Nanobody Recognition of a Bacterial J Domain: Notes on Interface Chemistry

The target is a J domain-containing protein from Gammaproteobacteria, and the binder is a nanobody of 125 residues. J domains are best known for stimulating Hsp70 chaperones through a conserved His-Pro-Asp loop. Structures and outcomes alike were computed, not measured: the effects on binding are predictions, made by scoring interfaces that a model had generated.

Target sequence: MNELKGDLVAAENEINLLNSQLNYKKSTENNNLCDLDILGYEIHPSSHELRKRYKNLASIYHPDKGGSKVMMQRLNDAYEKLRRKVA
Starting binder sequence: QVQLVESGGGSVQAGGSLRLSCVASGDTSDVNTLGWFRQAPGKEREGVAALNLLFGSTYYADSVKGRFTVSLDNAKNTVYLQMNSLKPEDTALYYCAAALVPPVGNDFSINWNYWGQGTQVTVSA

Numbering runs sequentially along each chain. The site poses a mixed chemical problem. Target helices present basic residues (R51, K55, K69, R83) beside less polar surface from Y54, A58 and M72, with an acidic E80 nearby. The adjoining loop, H62 to K65, adds a proline and the acidic D64. A binder must therefore pair charges, satisfy polar groups and cover greasy patches, all at once. In the starting model, CDR1 faced R51 and R83, CDR2 faced the loop, and CDR3 ran across the helices.

1. The first candidate carried the substitution L100F in CDR3, and it ranked higher than the starting design. In the parent sequence, L100 lay against the target's R83; F100 kept that one neighbor. A likely reason is that an aromatic face suits a positively charged arginine better than an aliphatic side chain does. Nearby, the binder's V101 lost its contact with target Y54. L100F was carried forward into the parent sequence.

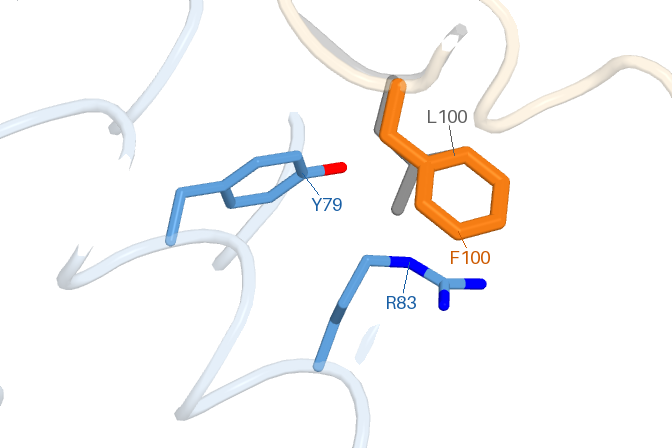
Close-up of L100F, with the old side chain in gray, the new one in orange, and target residues Y79 and R83 in blue. The close-ups each come from a single predicted structure, whose polar contacts are dashed; the text follows the consensus of the predictions, so the two can differ.

2. The next substitution was Y59N, in CDR2, and it was predicted to impair binding. Y59 had hydrogen-bonded to D64 in the target loop, whereas N59 made no lasting contact with the target. Asparagine is polar too, but much smaller, so it probably fell short of the loop. A hydrogen bond between the binder's D30 and target Y79 also disappeared. The parent sequence kept Y59.

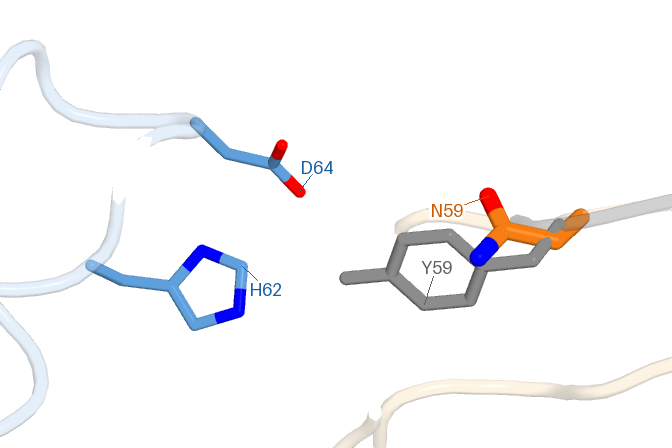
Close-up of Y59N, with target residues H62 and D64.

3. F55S, also in CDR2, came out behind in the prediction. F55 had covered A58, S59, H62 and K65 of the target. S55 touched only H62, though it gained a hydrogen bond there, and the binder's N52 gained another to the same histidine. The new polar contacts apparently did not repay the loss of a broad aromatic surface. F55 stayed in the parent sequence.

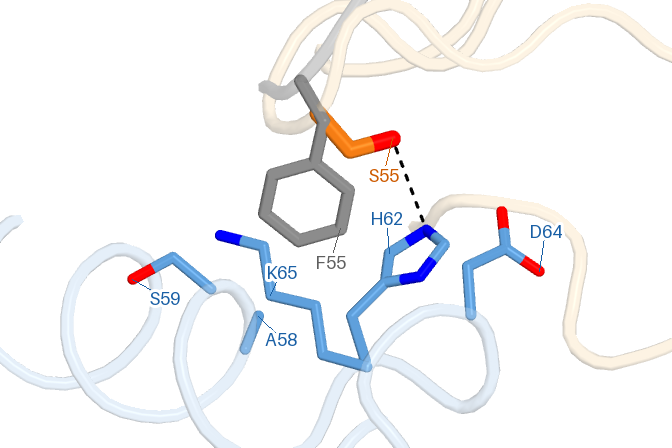
Close-up of F55S, with target residues A58, S59, H62, D64 and K65.

4. Two CDR3 substitutions were made together, F100L and V104P, and predicted affinity was lower. L100 still met target R83, but this change simply undid the first candidate's substitution, so some loss was expected from it alone. P104 kept K69, M72 and Q73 of the target but lost P63. What V104P contributed cannot be separated out, except that it did not make up the deficit. Neither change was kept.

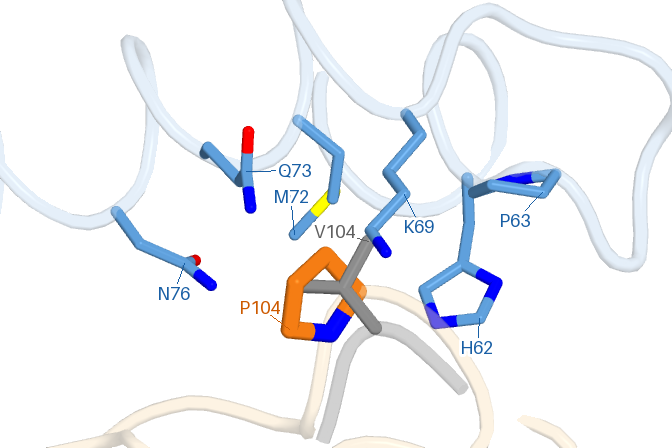
Close-up of V104P, with target residues H62, P63, K69, M72, Q73 and N76.

5. N52L, in CDR2, left the predicted ranking about where it was. N52 had only grazed the target's H62, and L52 only grazed H62 and D64. Since neither side chain was firmly engaged, swapping a polar group for a greasy one probably had little to act on. The parent sequence was unchanged.

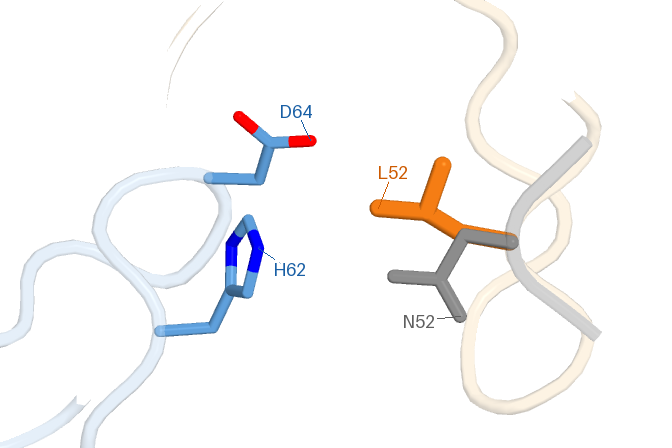
Close-up of N52L, with target residues H62 and D64.

6. This candidate paired N32L in CDR1 with F100Y in CDR3, and it was predicted to improve binding. N32 had made only slight contact with target Y54, K55 and Y79; L32 settled firmly against Y54, a plausible gain in greasy contact. Y100 stayed against R83, as F100 had. Elsewhere, the binder's P102 gained contact with Y54 and its D107 formed a salt bridge with K69, while D30 lost its hydrogen bond to Y79 and P102 lost a backbone hydrogen bond to N76. The pair alone does not show which substitution mattered. Both were carried forward.

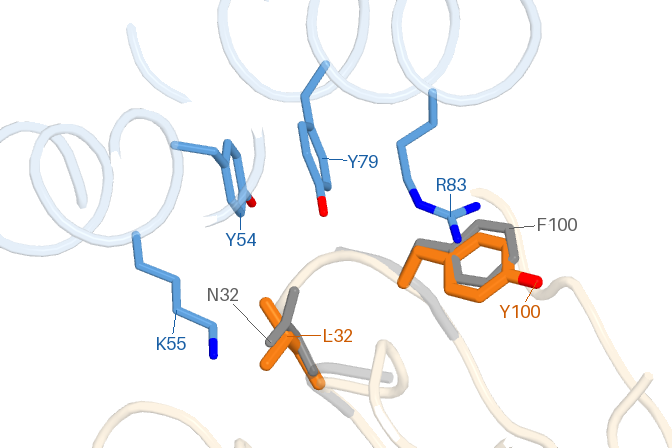
Close-up of F100Y and N32L, with target residues Y54, K55, Y79 and R83.

7. N111P, late in CDR3, ranked lower than the parent sequence. N111 had formed a hydrogen bond with the target's E80. P111 still rested against E80, but the bond was gone. Proline's side chain has no polar group, which likely left the acidic residue poorly satisfied. N111 was retained.

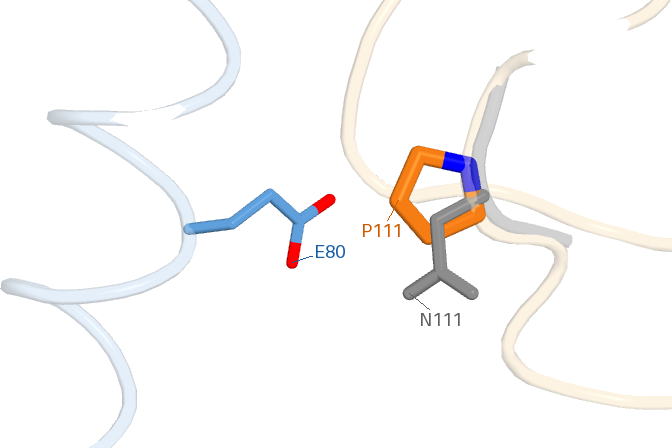
Close-up of N111P, with target residue E80.

8. With P102L, in the middle of CDR3, the candidate came out ahead in the prediction. P102 and L102 both lay against Y54, H62 and M72 of the target, but L102 added backbone hydrogen bonds to Y54 and N76. Proline's ring limits the hydrogen bonding of its own backbone, so removing it may have helped. The binder's S29 also gained a backbone hydrogen bond to R51, and V101 regained contact with Y54. L102 joined the parent sequence.

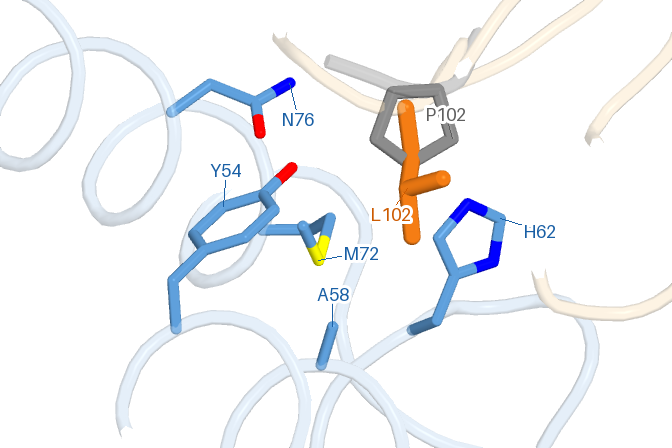
Close-up of P102L, with target residues Y54, A58, H62, M72 and N76.

9. L102F and P103T, neighbors in CDR3, were introduced together, and the result was predicted to diminish binding. F102 kept the backbone hydrogen bonds to target Y54 and N76, but exchanged contact with H62 for contact with A58. T103 preserved the backbone hydrogen bond that P103 had made to H62. The bulkier ring at 102 may have fitted less well, though the two effects cannot be separated. The parent sequence kept L102 and P103.

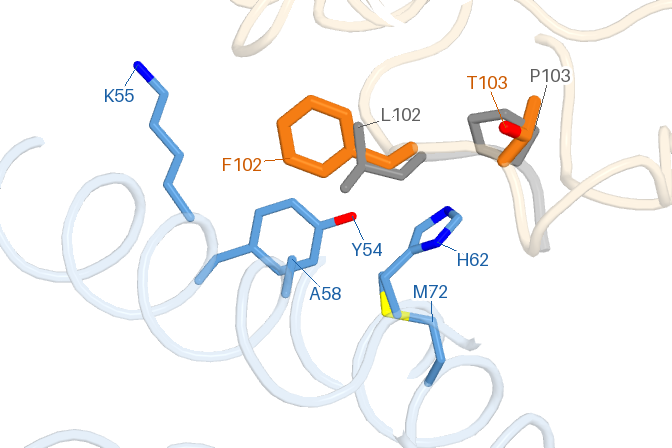
Close-up of L102F and P103T, with target residues Y54, K55, A58, H62 and M72.

10. D107H, also in CDR3, made almost no difference to predicted affinity. D107 had formed a salt bridge with the target's K69; H107 had no stable partner on the target. Losing an attraction between opposite charges might be expected to cost something, and the contacts do not explain why it did not. D107 remained in the parent sequence.

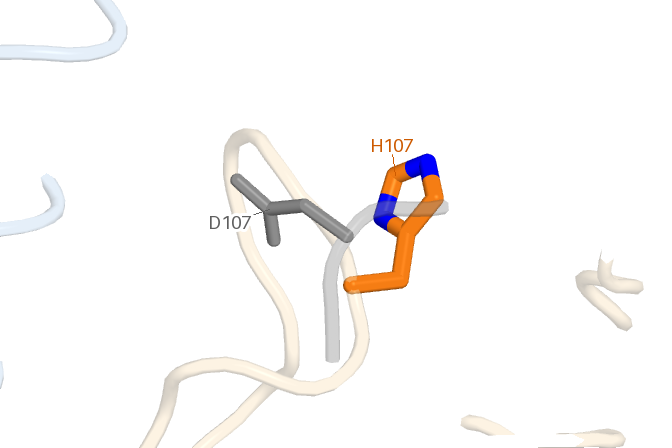
Close-up of D107H, the old binder laid onto the new pose, with no target residue close enough to be drawn.

11. Y59H returned to the CDR2 position facing the loop, and it ranked level with the parent sequence. Y59 both hydrogen-bonded to and lay against target D64, while H59 kept only a light touch there. The hydrogen bond therefore cannot be essential by itself. Histidine is larger than the asparagine tried earlier, and perhaps enough of the side chain remained near D64. Y59 was kept.

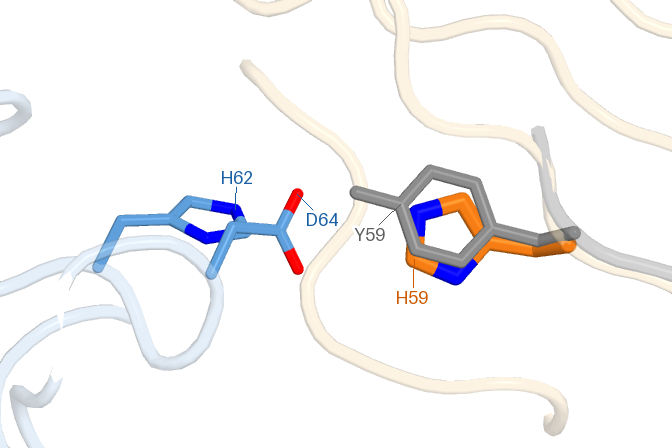
Close-up of Y59H, with target residues H62 and D64.

12. D30Y, in CDR1, was predicted to impair binding. D30 had formed salt bridges with both R51 and R83 of the target. Y30 lay against the same two arginines but carried no negative charge to balance them, which is the probable cost. The parent sequence held on to D30.

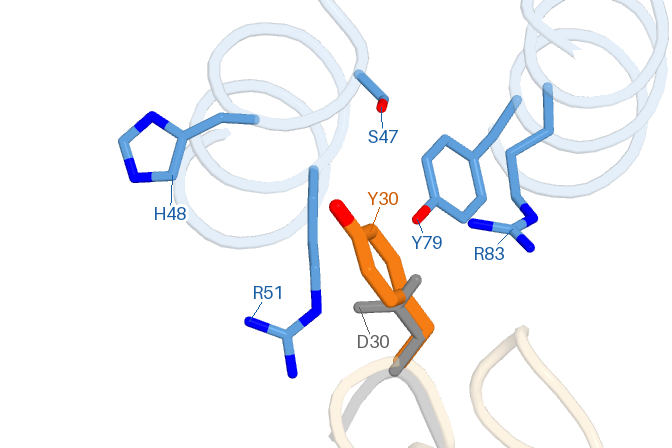
Close-up of D30Y, with target residues S47, H48, R51, Y79 and R83.

13. L102F was combined with D107E, both in CDR3, and the candidate ranked far lower. E107 maintained the salt bridge to target K69. F102 again kept its backbone hydrogen bonds and lost H62, this time reaching K55 and A58, while the binder's F55 lost its own contact with A58. Crowding by the larger ring is a reasonable suspicion, but the contacts do not account for so large a drop, and D107E was not tested alone. Neither substitution was adopted.

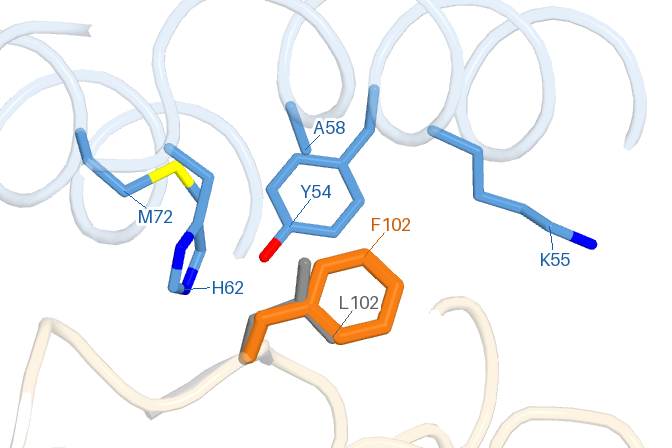
Close-up of L102F, with target residues Y54, K55, A58, H62 and M72.

14. L54Q and F55N, side by side in CDR2, together gave a lower predicted affinity. Q54 still lay against the target's K55, as L54 had. N55, however, lost all four partners of F55: A58, S59, H62 and K65. The binder's S57 also lost its hydrogen bond to D64, and L102 its contact with H62. The missing aromatic surface is the likelier cause, although the pair was not split. L54 and F55 stayed.

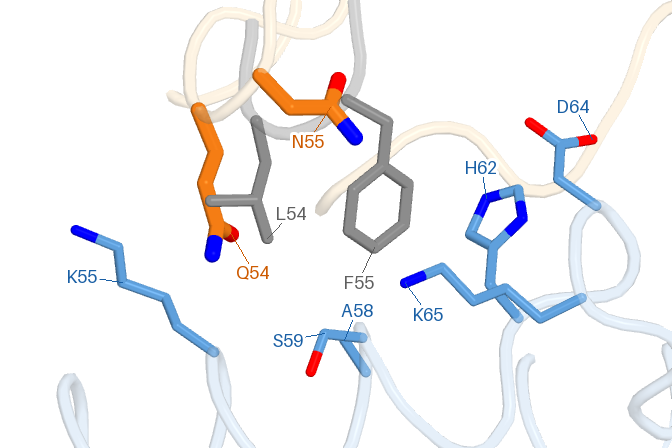
Close-up of F55N and L54Q, with target residues K55, A58, S59, H62, D64 and K65.

15. Y100F, in CDR3, was predicted to bind about as well as the parent sequence. Both rings lay against target R83, so the tyrosine hydroxyl seems to matter little. S29 lost its backbone hydrogen bond to R51 without evident penalty. This also suggests that, of the earlier pair N32L and F100Y, the leucine brought most of the gain, though the background had since changed. Y100 was retained.

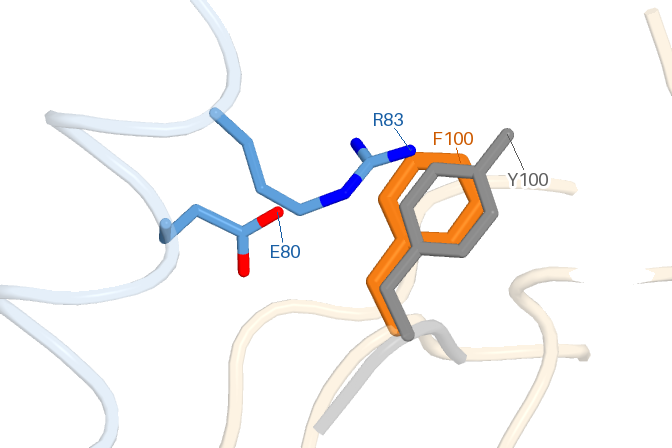
Close-up of Y100F, with target residues E80 and R83.

16. V31A in CDR1 and F55N in CDR2 were made together, and the candidate fell far behind in the prediction. V31 had only brushed the target's R51, and A31 lost even that. N55 again left A58, S59, H62 and K65 uncovered. The binder's S57 lost its hydrogen bond to D64, L102 its contact with H62, and V104 its contact with P63. Loss of the aromatic side chain probably weighed heavily, but V31A's share is unknown. The parent sequence stood.

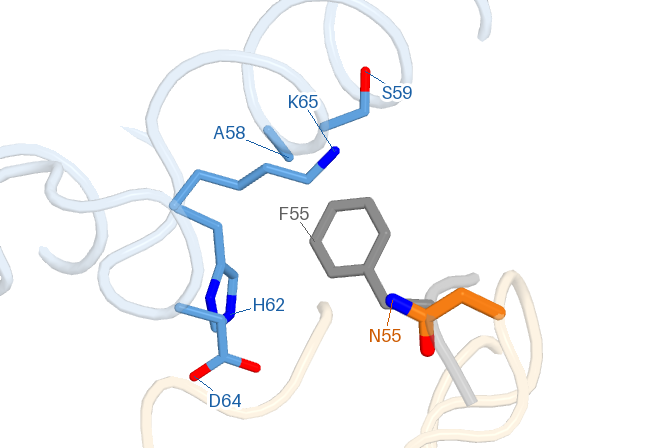
Close-up of F55N, with target residues A58, S59, H62, D64 and K65.

The overall best was therefore the sequence that entered this last comparison, differing from the starting design by N32L, L100Y and P102L. It ranked far higher than the start, and its modelled interface is moderately confident.

Final binder sequence: QVQLVESGGGSVQAGGSLRLSCVASGDTSDVLTLGWFRQAPGKEREGVAALNLLFGSTYYADSVKGRFTVSLDNAKNTVYLQMNSLKPEDTALYYCAAAYVLPVGNDFSINWNYWGQGTQVTVSA

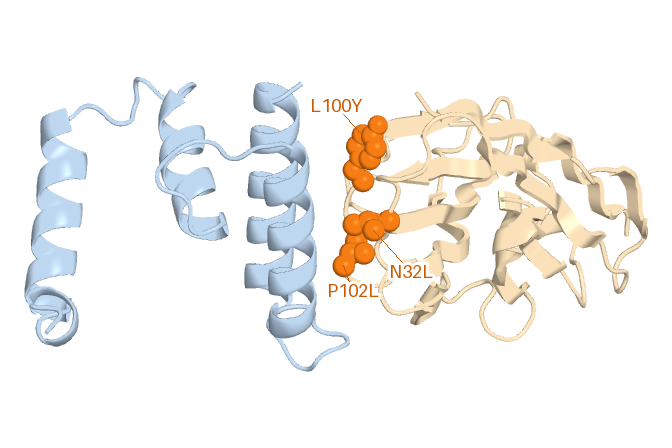
The whole final complex, with the target in pale blue, the binder in pale orange, and the side chains that differ from the start as orange spheres.

What this target wants from a binder, as far as the predictions show, is a few well-matched contacts. In CDR1, they favor an acidic residue at position 30, facing R51 and R83, and probably leucine at 32, against Y54. In CDR2, they favor a large aromatic at 55, covering A58, S59, H62 and K65; serine ranked lower there, and asparagine did so in both pairs that contained it. Position 59 tolerated tyrosine or histidine near D64, but not asparagine.

In CDR3, an aromatic at 100 suits R83, with phenylalanine and tyrosine nearly interchangeable. Leucine is favored at 102, where it combines greasy contact with backbone hydrogen bonds; phenylalanine there appeared only in lower-ranked pairs, so it is best treated with caution. Asparagine at 111 serves E80 better than proline does. Valine at 104 covers P63, K69, M72 and Q73, but its one replacement was never isolated.

The predictions advise against giving up the negative charge at 30, the broad ring at 55 or the polar group at 111. They also warn against counting contacts as if all were equal: the salt bridge from 107 to K69 could be lost at no predicted cost, and position 52 hardly responded to change.